# Side-chain changes in a minibinder against a Panacea domain protein

The target is the antitoxin SocA-like Panacea domain-containing protein from Bacteroidales.

Target sequence: MIDVRTAAKYLLQRYEQESGSTMDEMKLHKLLYFTQRESFVLLGKPMFLDKFEAWKYGPVMRCLRKTHWDRQVQSLSADSEYIPVLEDTLRRYAGMGSWTLSNISHGETCWQKAKDKEVGSYPVEIETSDIEYDARVIKYRRFMCPQ

Starting binder: DDEEVEEDEEELLALLSRPNLDRSTIFSILIIMDKMIDRAEALPEGSPKRKKLAKKAKKIFRRVFKKIMASEEEEEAEQ

Predicted structure:
């Protein structure tokens, strides 16, 4: 497993390299969620231990809300097993708008379960085991219908 | 490898025989199915053995999905 900020730094840098544009914050949080889910699909394990919170517009990683969260963050090793996972996430989702990604995340059972537990507008953490559950359903669907 | 597929199928059938397929049981089923997918996809793409294992897995998975949906229908009717 790796530091969530290392994963986020990779996504941010690769997106800017490919698109020439700065990634907006909402997109970063959604891509980070999708890459955690994809880590379960491709590797059978989480990429990082940090938990998402279920916010109105989808999963949010609170530590990335800090200004300059990326200072002194270690870069991902060039031989990391997580690089294929991160690149797959970018390929599938980076071209989508932040609003589209938000809408997709609303269909995630793990997000819905955490939203259903919300009391008084206080976001609840998304259980990592629920992300794993959703990922295994996705893996099954892809196997049955490869396209 | 045929022995491994038979063991996985037996485990799936045991889980499916439970009177109530709750989320925990379905999660256990998904873990076994994931393992079966990995085993098939570890073989060279296009190989006859890979095709055979994938077909067998898909047939098993269709039956598993059918039983899950039938169990959910019964649970809704009781509530």
């Amino acid at each position: 497993m790796i530091d969530v900020r290392t994963a986020a730094k990779y996504l941010l840098q690769r997106y800017e390299q490919e698109s020439g544009s700065t990634m907006d914050e909402m997109k970063l949080h959604k891509l980070l969620y999708f890459t955690q889910r994809e880590s379960f699909v491709l590797l059978g394990k989480p990429m990082f231990l940090d938990k998402f919170e279920a916010w109105k517009y989808g999963p949010v990683m609170r530590c990335l809300r800090k200004t300059h969260w990326d200072r002194q963050v270690q870069s991902l090793s060039a031989d990391s097993e997580y690089i294929p996972v991160l690149e797959d996430t970018l390929r599938r989702y980076a071209g989508m708008g932040s609003w589209t990604l938000s809408n997709i995340s609303h269909g995630e059972t793990c997000w819905q379960k955490a939203k259903d537990k919300e009391v008084g507008s206080y976001p609840v953490e998304i259980e990592t085991s629920d992300i794993e559950y959703d990922a295994r359903v996705i893996k099954y669907r892809r196997f049955m219908c490869p396209q | 490898d045929d022995e491994e597929v038979e063991e996985d199928e037996e485990e799936l059938l045991a889980l499916l025989s439970r009177p109530n397929l709750d989320r925990s049981t379905i999660f256990s089923i998904l873990i076994i199915m994931d393992k079966m997918i990995d085993r098939a996809e570890a073989l060279p793409e296009g190989s006859p053995k890979r095709k055979k294992l994938a077909k067998k897995a898909k047939k098993i998975f269709r039956r598993v999905f059918k039983k899950i949906m039938a169990s959910e229908e019964e649970e809704e009717a009781e509530q």

Every structure and every effect on binding described here is a computational prediction, not a measurement.

## Trial 1: R23F, F27M, I31R

Together, these changes are predicted to strengthen binding, and the variant becomes the incumbent. On binder helix 2, R23 forms a salt bridge with target D130 but lies near the like-charged target K113. F23 gives up both interactions and rests on target S129 and Y133. M27 keeps contact with target E132 and Y133 but leaves R136, while R31 adds a salt bridge to E132 despite the nearby R136. Binder E72 also gains a hydrogen bond to Y133. Better charge matching may contribute, though no single change can be credited.

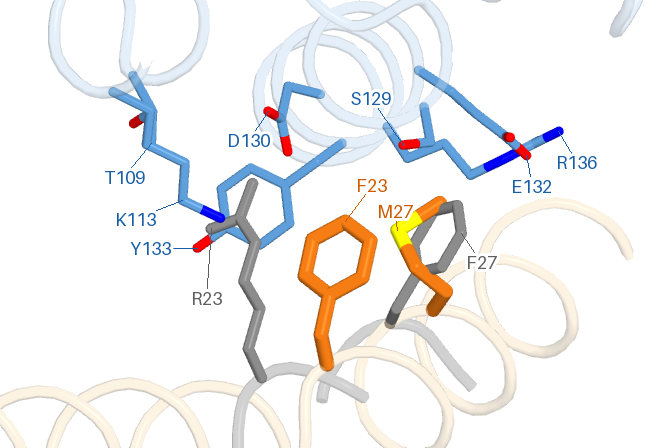
R23F and F27M near target K113, D130, E132 and Y133, with old side chains gray, new ones orange and target residues blue. In every panel, a dashed line is a polar contact in that particular model; the discussion ignores those that don't recur across predictions.

## Trial 2: L30Q, I37K

The binder is predicted to be far looser than the incumbent, and no reliable complex emerges. In helix 2, L30 lies against target Y133 and R136, and I37 against target K139 and F143. Polar replacements probably spoil this hydrophobic packing, and K37 would bring a positive charge near K139.

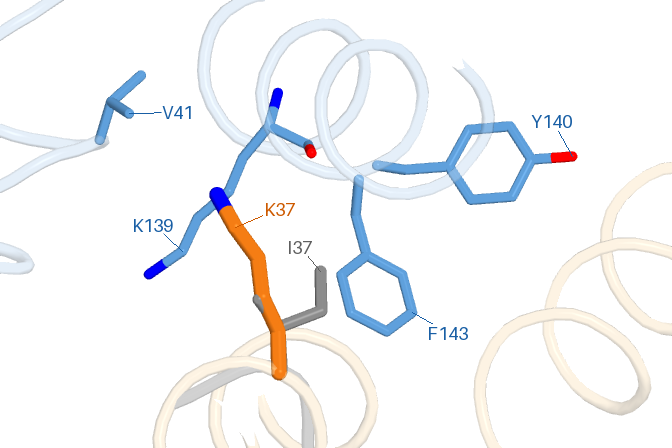
I37K overlaid on the earlier pose, near target K139, Y140 and F143.

## Trial 3: F23R, D34L, A57E

Predicted recognition is much poorer, with no dependable placement of the binder. R23 restores the starting residue, L34 cannot make the salt bridges of D34 to target R136 and K139, and E57 puts a charge where helix 3 meets target F143. The last two are chemically plausible causes.

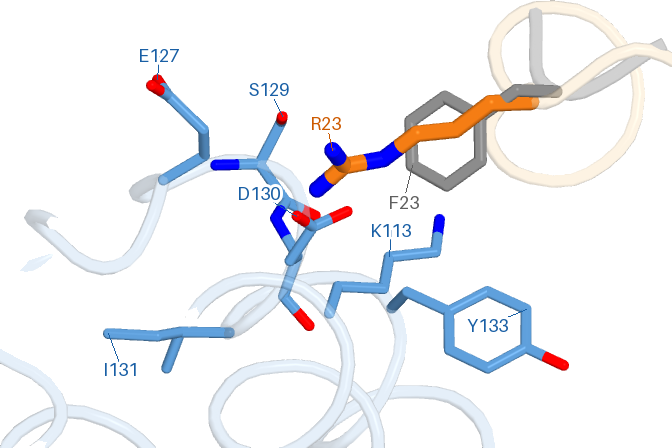
F23R overlaid on the earlier pose, near target K113, D130 and Y133.

## Trial 4: I26T, D34S, A40I

The binder's modelled hold is about unchanged, so the incumbent stays. T26 still touches target Y133. S34 trades the salt bridges for a hydrogen bond to target R136 and remains against K139. I40 reaches target F143 as binder A57 loses it, so gains and losses may cancel.

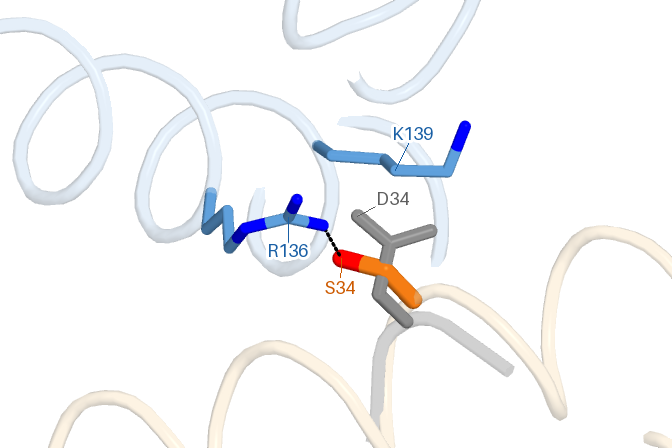
D34S beside target R136 and K139.

## Trial 5: L30F, F61L

This pair is expected to weaken binding. F30 extends its reach to target V137 and Y140, while L61 in helix 3 retains target Y140, F143 and M144. However, binder R31 loses its contacts, including the bridge to target E132. The larger ring may shift the helix, costing more than it adds.

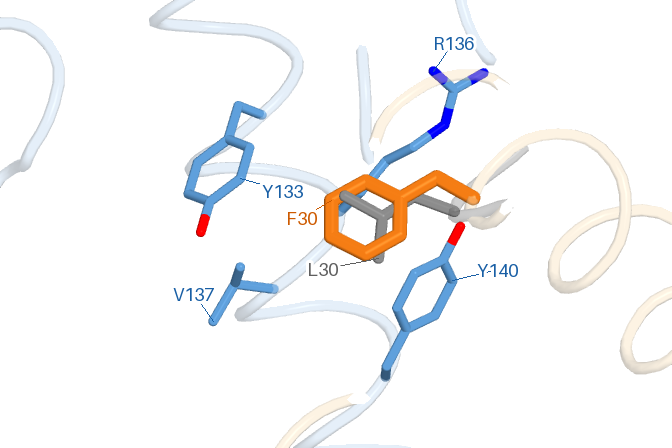
L30F among target Y133, R136, V137 and Y140.

## Trial 6: F23Y, E41Q, F65L

The variant is predicted to bind more loosely than the incumbent. Y23 gains a hydrogen bond to target D130, and position 41 only grazes target F143 before and after. F65 in helix 3 covers target V137 and Y140, whereas L65 just brushes Y140. Binder I26 and E72 also lose target Y133. The new hydrogen bond apparently cannot offset these losses.

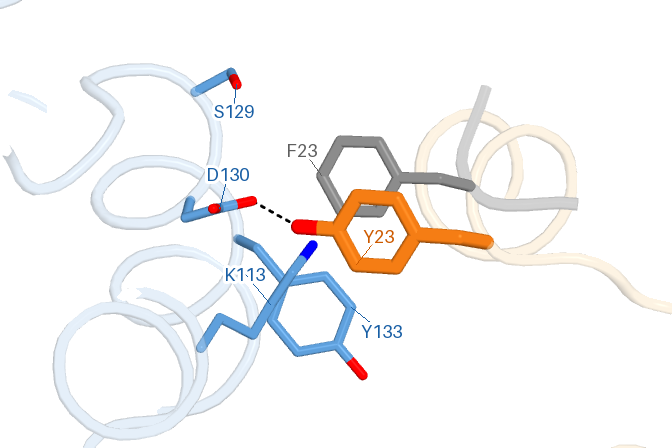
F23Y near target S129, D130 and Y133.

## Trial 7: I37Y, F65I

Computed recognition is much poorer. Y37 keeps target K139 and F143, but I65 makes no lasting contact, and binder E72 loses its bond to target Y133. Weaker anchoring of helix 3 is one possible cause, and an awkward fit of the bulky tyrosine is another.

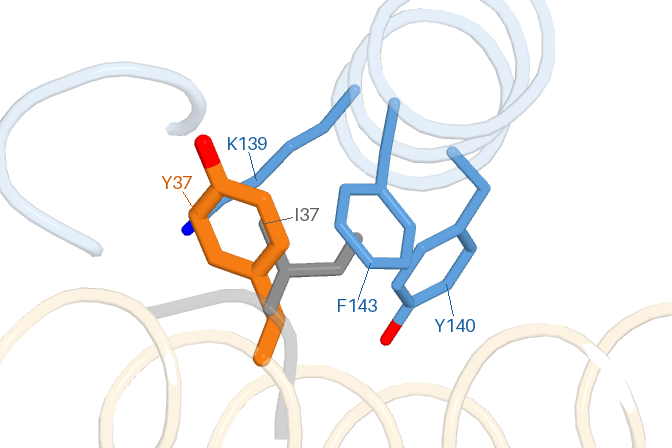
I37Y beside target K139, Y140 and F143.

## Trial 8: D38N, R62G, E72I

The predicted hold is essentially the same, and the changes are not kept. N38 replaces a salt bridge to target K139 with a hydrogen bond. G62 largely gives up target M144, and I72 loses the hydrogen bond to target Y133. These contacts therefore seem secondary.

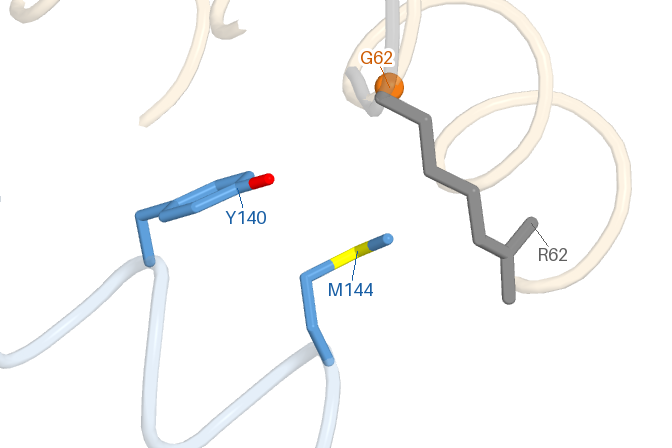
R62G near target Y140 and M144.

## Trial 9: D34S, V64A

These changes are predicted to strengthen binding, giving a new incumbent. S34 again replaces the salt bridges with a hydrogen bond to target R136 while lying against K139. Position 64, in helix 3, has no persistent target contact as either residue. The contacts do not explain the gain, and since D34S also appears in the neutral trial 4, it cannot take sole credit.

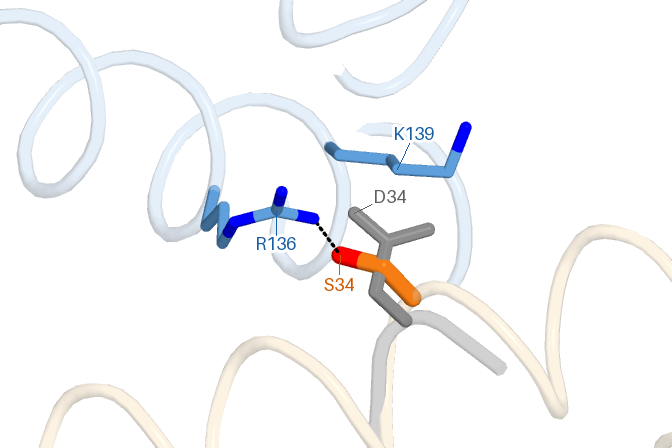
D34S next to target R136 and K139.

## Trial 10: A57Y, F65M

Predicted binding is on par with the incumbent, which stays. Y57 meets target F143, as the alanine does. F65 now spans target V137, Y140 and R141, of which M65 keeps only Y140. Flexible methionine may preserve enough packing, or the tyrosine may compensate.

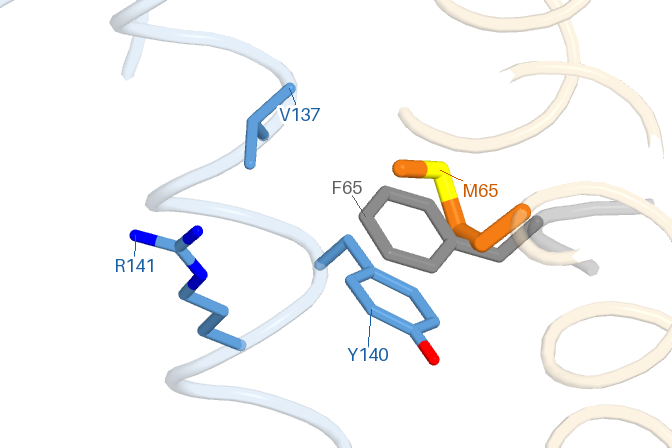
F65M beside target V137, Y140 and R141.

## Trial 11: R31W, E41K, F61Y

Modelled recognition is far poorer. W31 touches target R136 but forfeits the bridge to E132, and K41 still only skims target F143. Y61 keeps target Y140, F143 and M144, yet brings a hydroxyl to a largely nonpolar patch. Binder S34 switches its hydrogen bond from target R136 to K139, and binder A57 loses F143. The lost bridge and the hydroxyl are both possible costs.

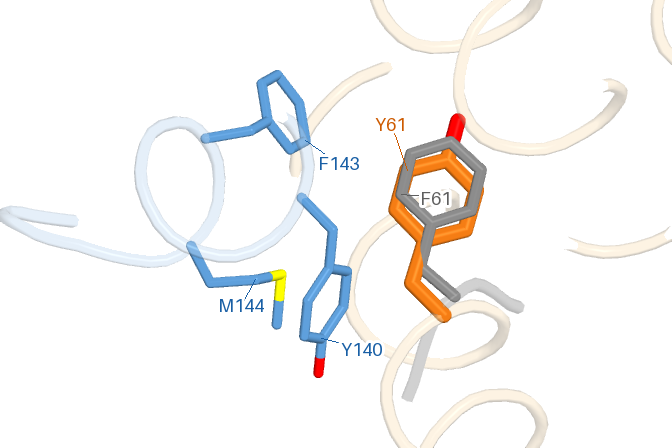
F61Y among target Y140, F143 and M144.

## Trial 12: L30R, A54E, M69L

The binder's computed hold is much weaker. R30 keeps target Y133 and R136 and adds V137, E54 stays against target F143, and L69 loses a faint contact with Y133. Binder M27 and R31 both lose target E132, and binder F23 loses target S129. Charges at two formerly nonpolar contacts probably disturb the fit.

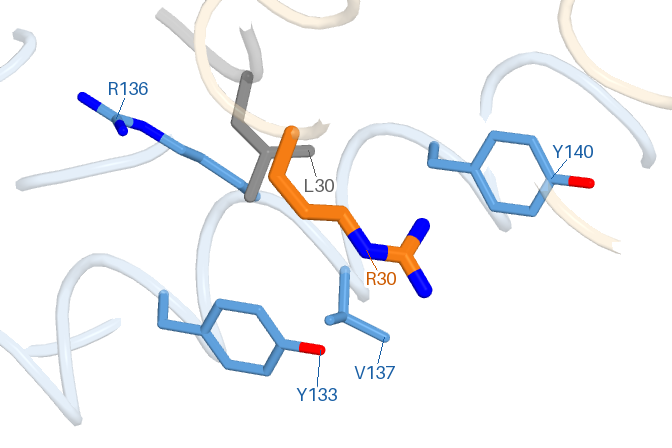
L30R among target Y133, R136, V137 and Y140.

## Trial 13: I26V, I37D

This pair is expected to weaken binding sharply, and it yields no trustworthy pose. V26 shortens a side chain that rests on target Y133. D37 is the more drastic change: although target K139 is near, a short carboxylate is probably a poor substitute for isoleucine against target F143.

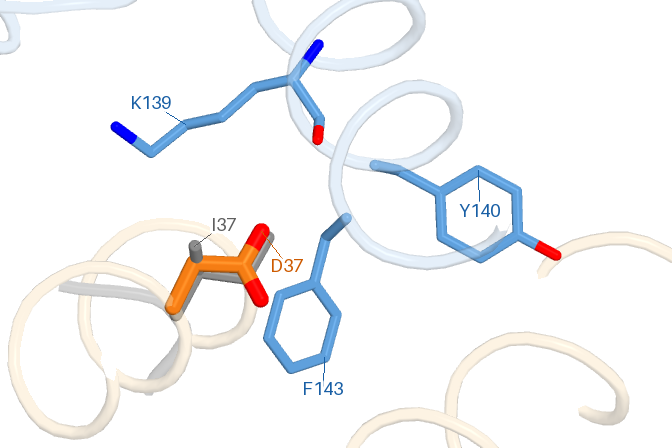
I37D overlaid on the earlier pose, near target K139, Y140 and F143.

## Trial 14: L30M, R31N, S34G

The variant is predicted to be far looser than the incumbent. M30 preserves the contacts with target Y133 and R136. N31 loses the bridge to target E132, and G34 loses the hydrogen bond to R136. Removing these polar links may account for the drop, and glycine may also destabilize helix 2.

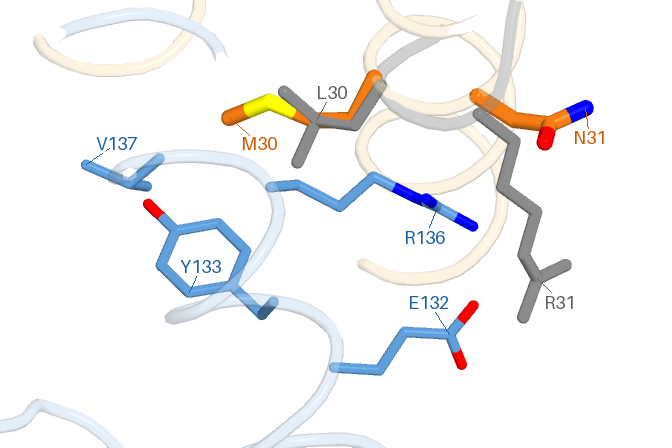
L30M and R31N near target E132, Y133 and R136.

## Trial 15: L30E, S34K

Predicted recognition is much poorer, and the binder's position becomes uncertain. E30 puts a charge where leucine lies on target Y133. K34 replaces a small hydrogen-bonding residue with a long cation beside target R136 and K139, which would likely repel it.

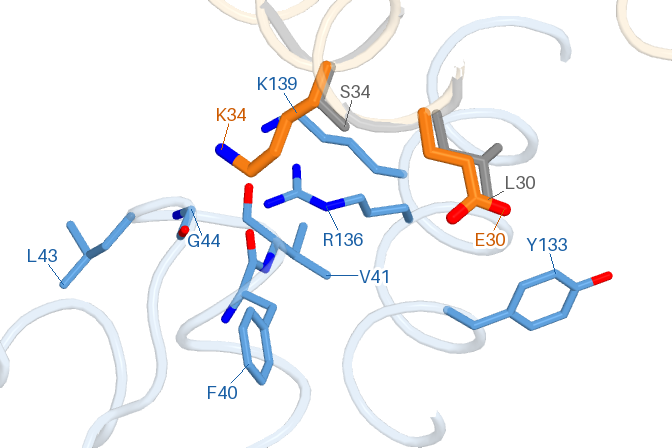
L30E and S34K overlaid on the earlier pose, near target Y133, R136 and K139.

## Trial 16: P19L, F61L, E76A

The modelled hold is about unchanged, so the incumbent remains. Loop position 19 and helix 3 position 76 make no sustained target contact before or after. L61 keeps target Y140 and F143 but loses M144, while binder A40 gains F143. This tolerance suggests, without proving, that L30F is the costlier change in trial 5.

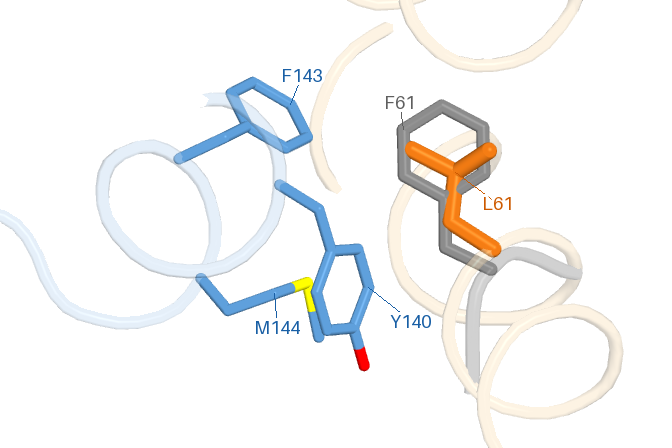
F61L beside target Y140, F143 and M144.

## Trial 17: S34W, I37N

These changes are predicted to weaken binding greatly, leaving no credible complex. W34 may crowd the spot where serine bonds to target R136, and polar N37 probably packs poorly against target K139 and F143.

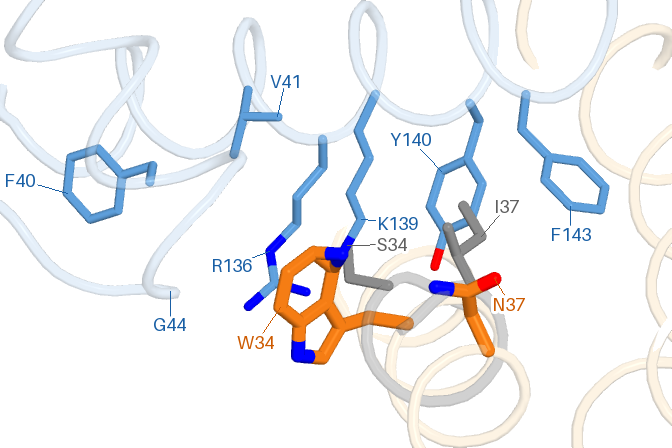
S34W and I37N overlaid on the earlier pose, near target R136, K139 and F143.

## The resulting design

The best design comes from trial 9 and carries R23F, F27M, I31R, D34S and V64A. It is predicted to bind better than the starting binder, with a confidently modelled interface.

Final binder: DDEEVEEDEEELLALLSRPNLDFSTIMSILRIMSKMIDRAEALPEGSPKRKKLAKKAKKIFRRAFKKIMASEEEEEAEQ

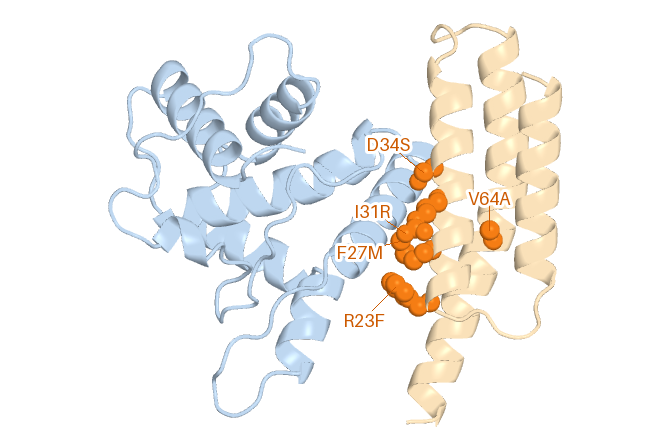
The final complex, with the target pale blue, the binder pale orange and side chains that differ from the start as orange spheres.

## What this target asks of a binder

The predictions favor nonpolar packing along the target's helical surface at Y133, V137, Y140, F143 and M144. Binder F23, I26, M27 and L30 gather around Y133, while M33, I37, F61 and F65 cover the Y140 and F143 end.

Medium-sized aliphatic residues appear best at binder positions 30 and 37. Every variant that replaces L30 or I37 fares worse, though always alongside other changes. Position 61 accepts phenylalanine or leucine, and position 65 appears to need enough reach to lie on target Y140, as phenylalanine and methionine do.

Among polar contacts, the predictions favor binder R31 paired with target E132, and a small hydrogen-bond acceptor at binder position 34, such as serine, facing target R136. Binder positions 38, 62 and 72 seem more forgiving.

The changes to avoid, on these predictions, are polar or charged residues at binder positions 30 and 37, bulk or positive charge at 34, and possibly acidic residues at 54 and 57 against target F143.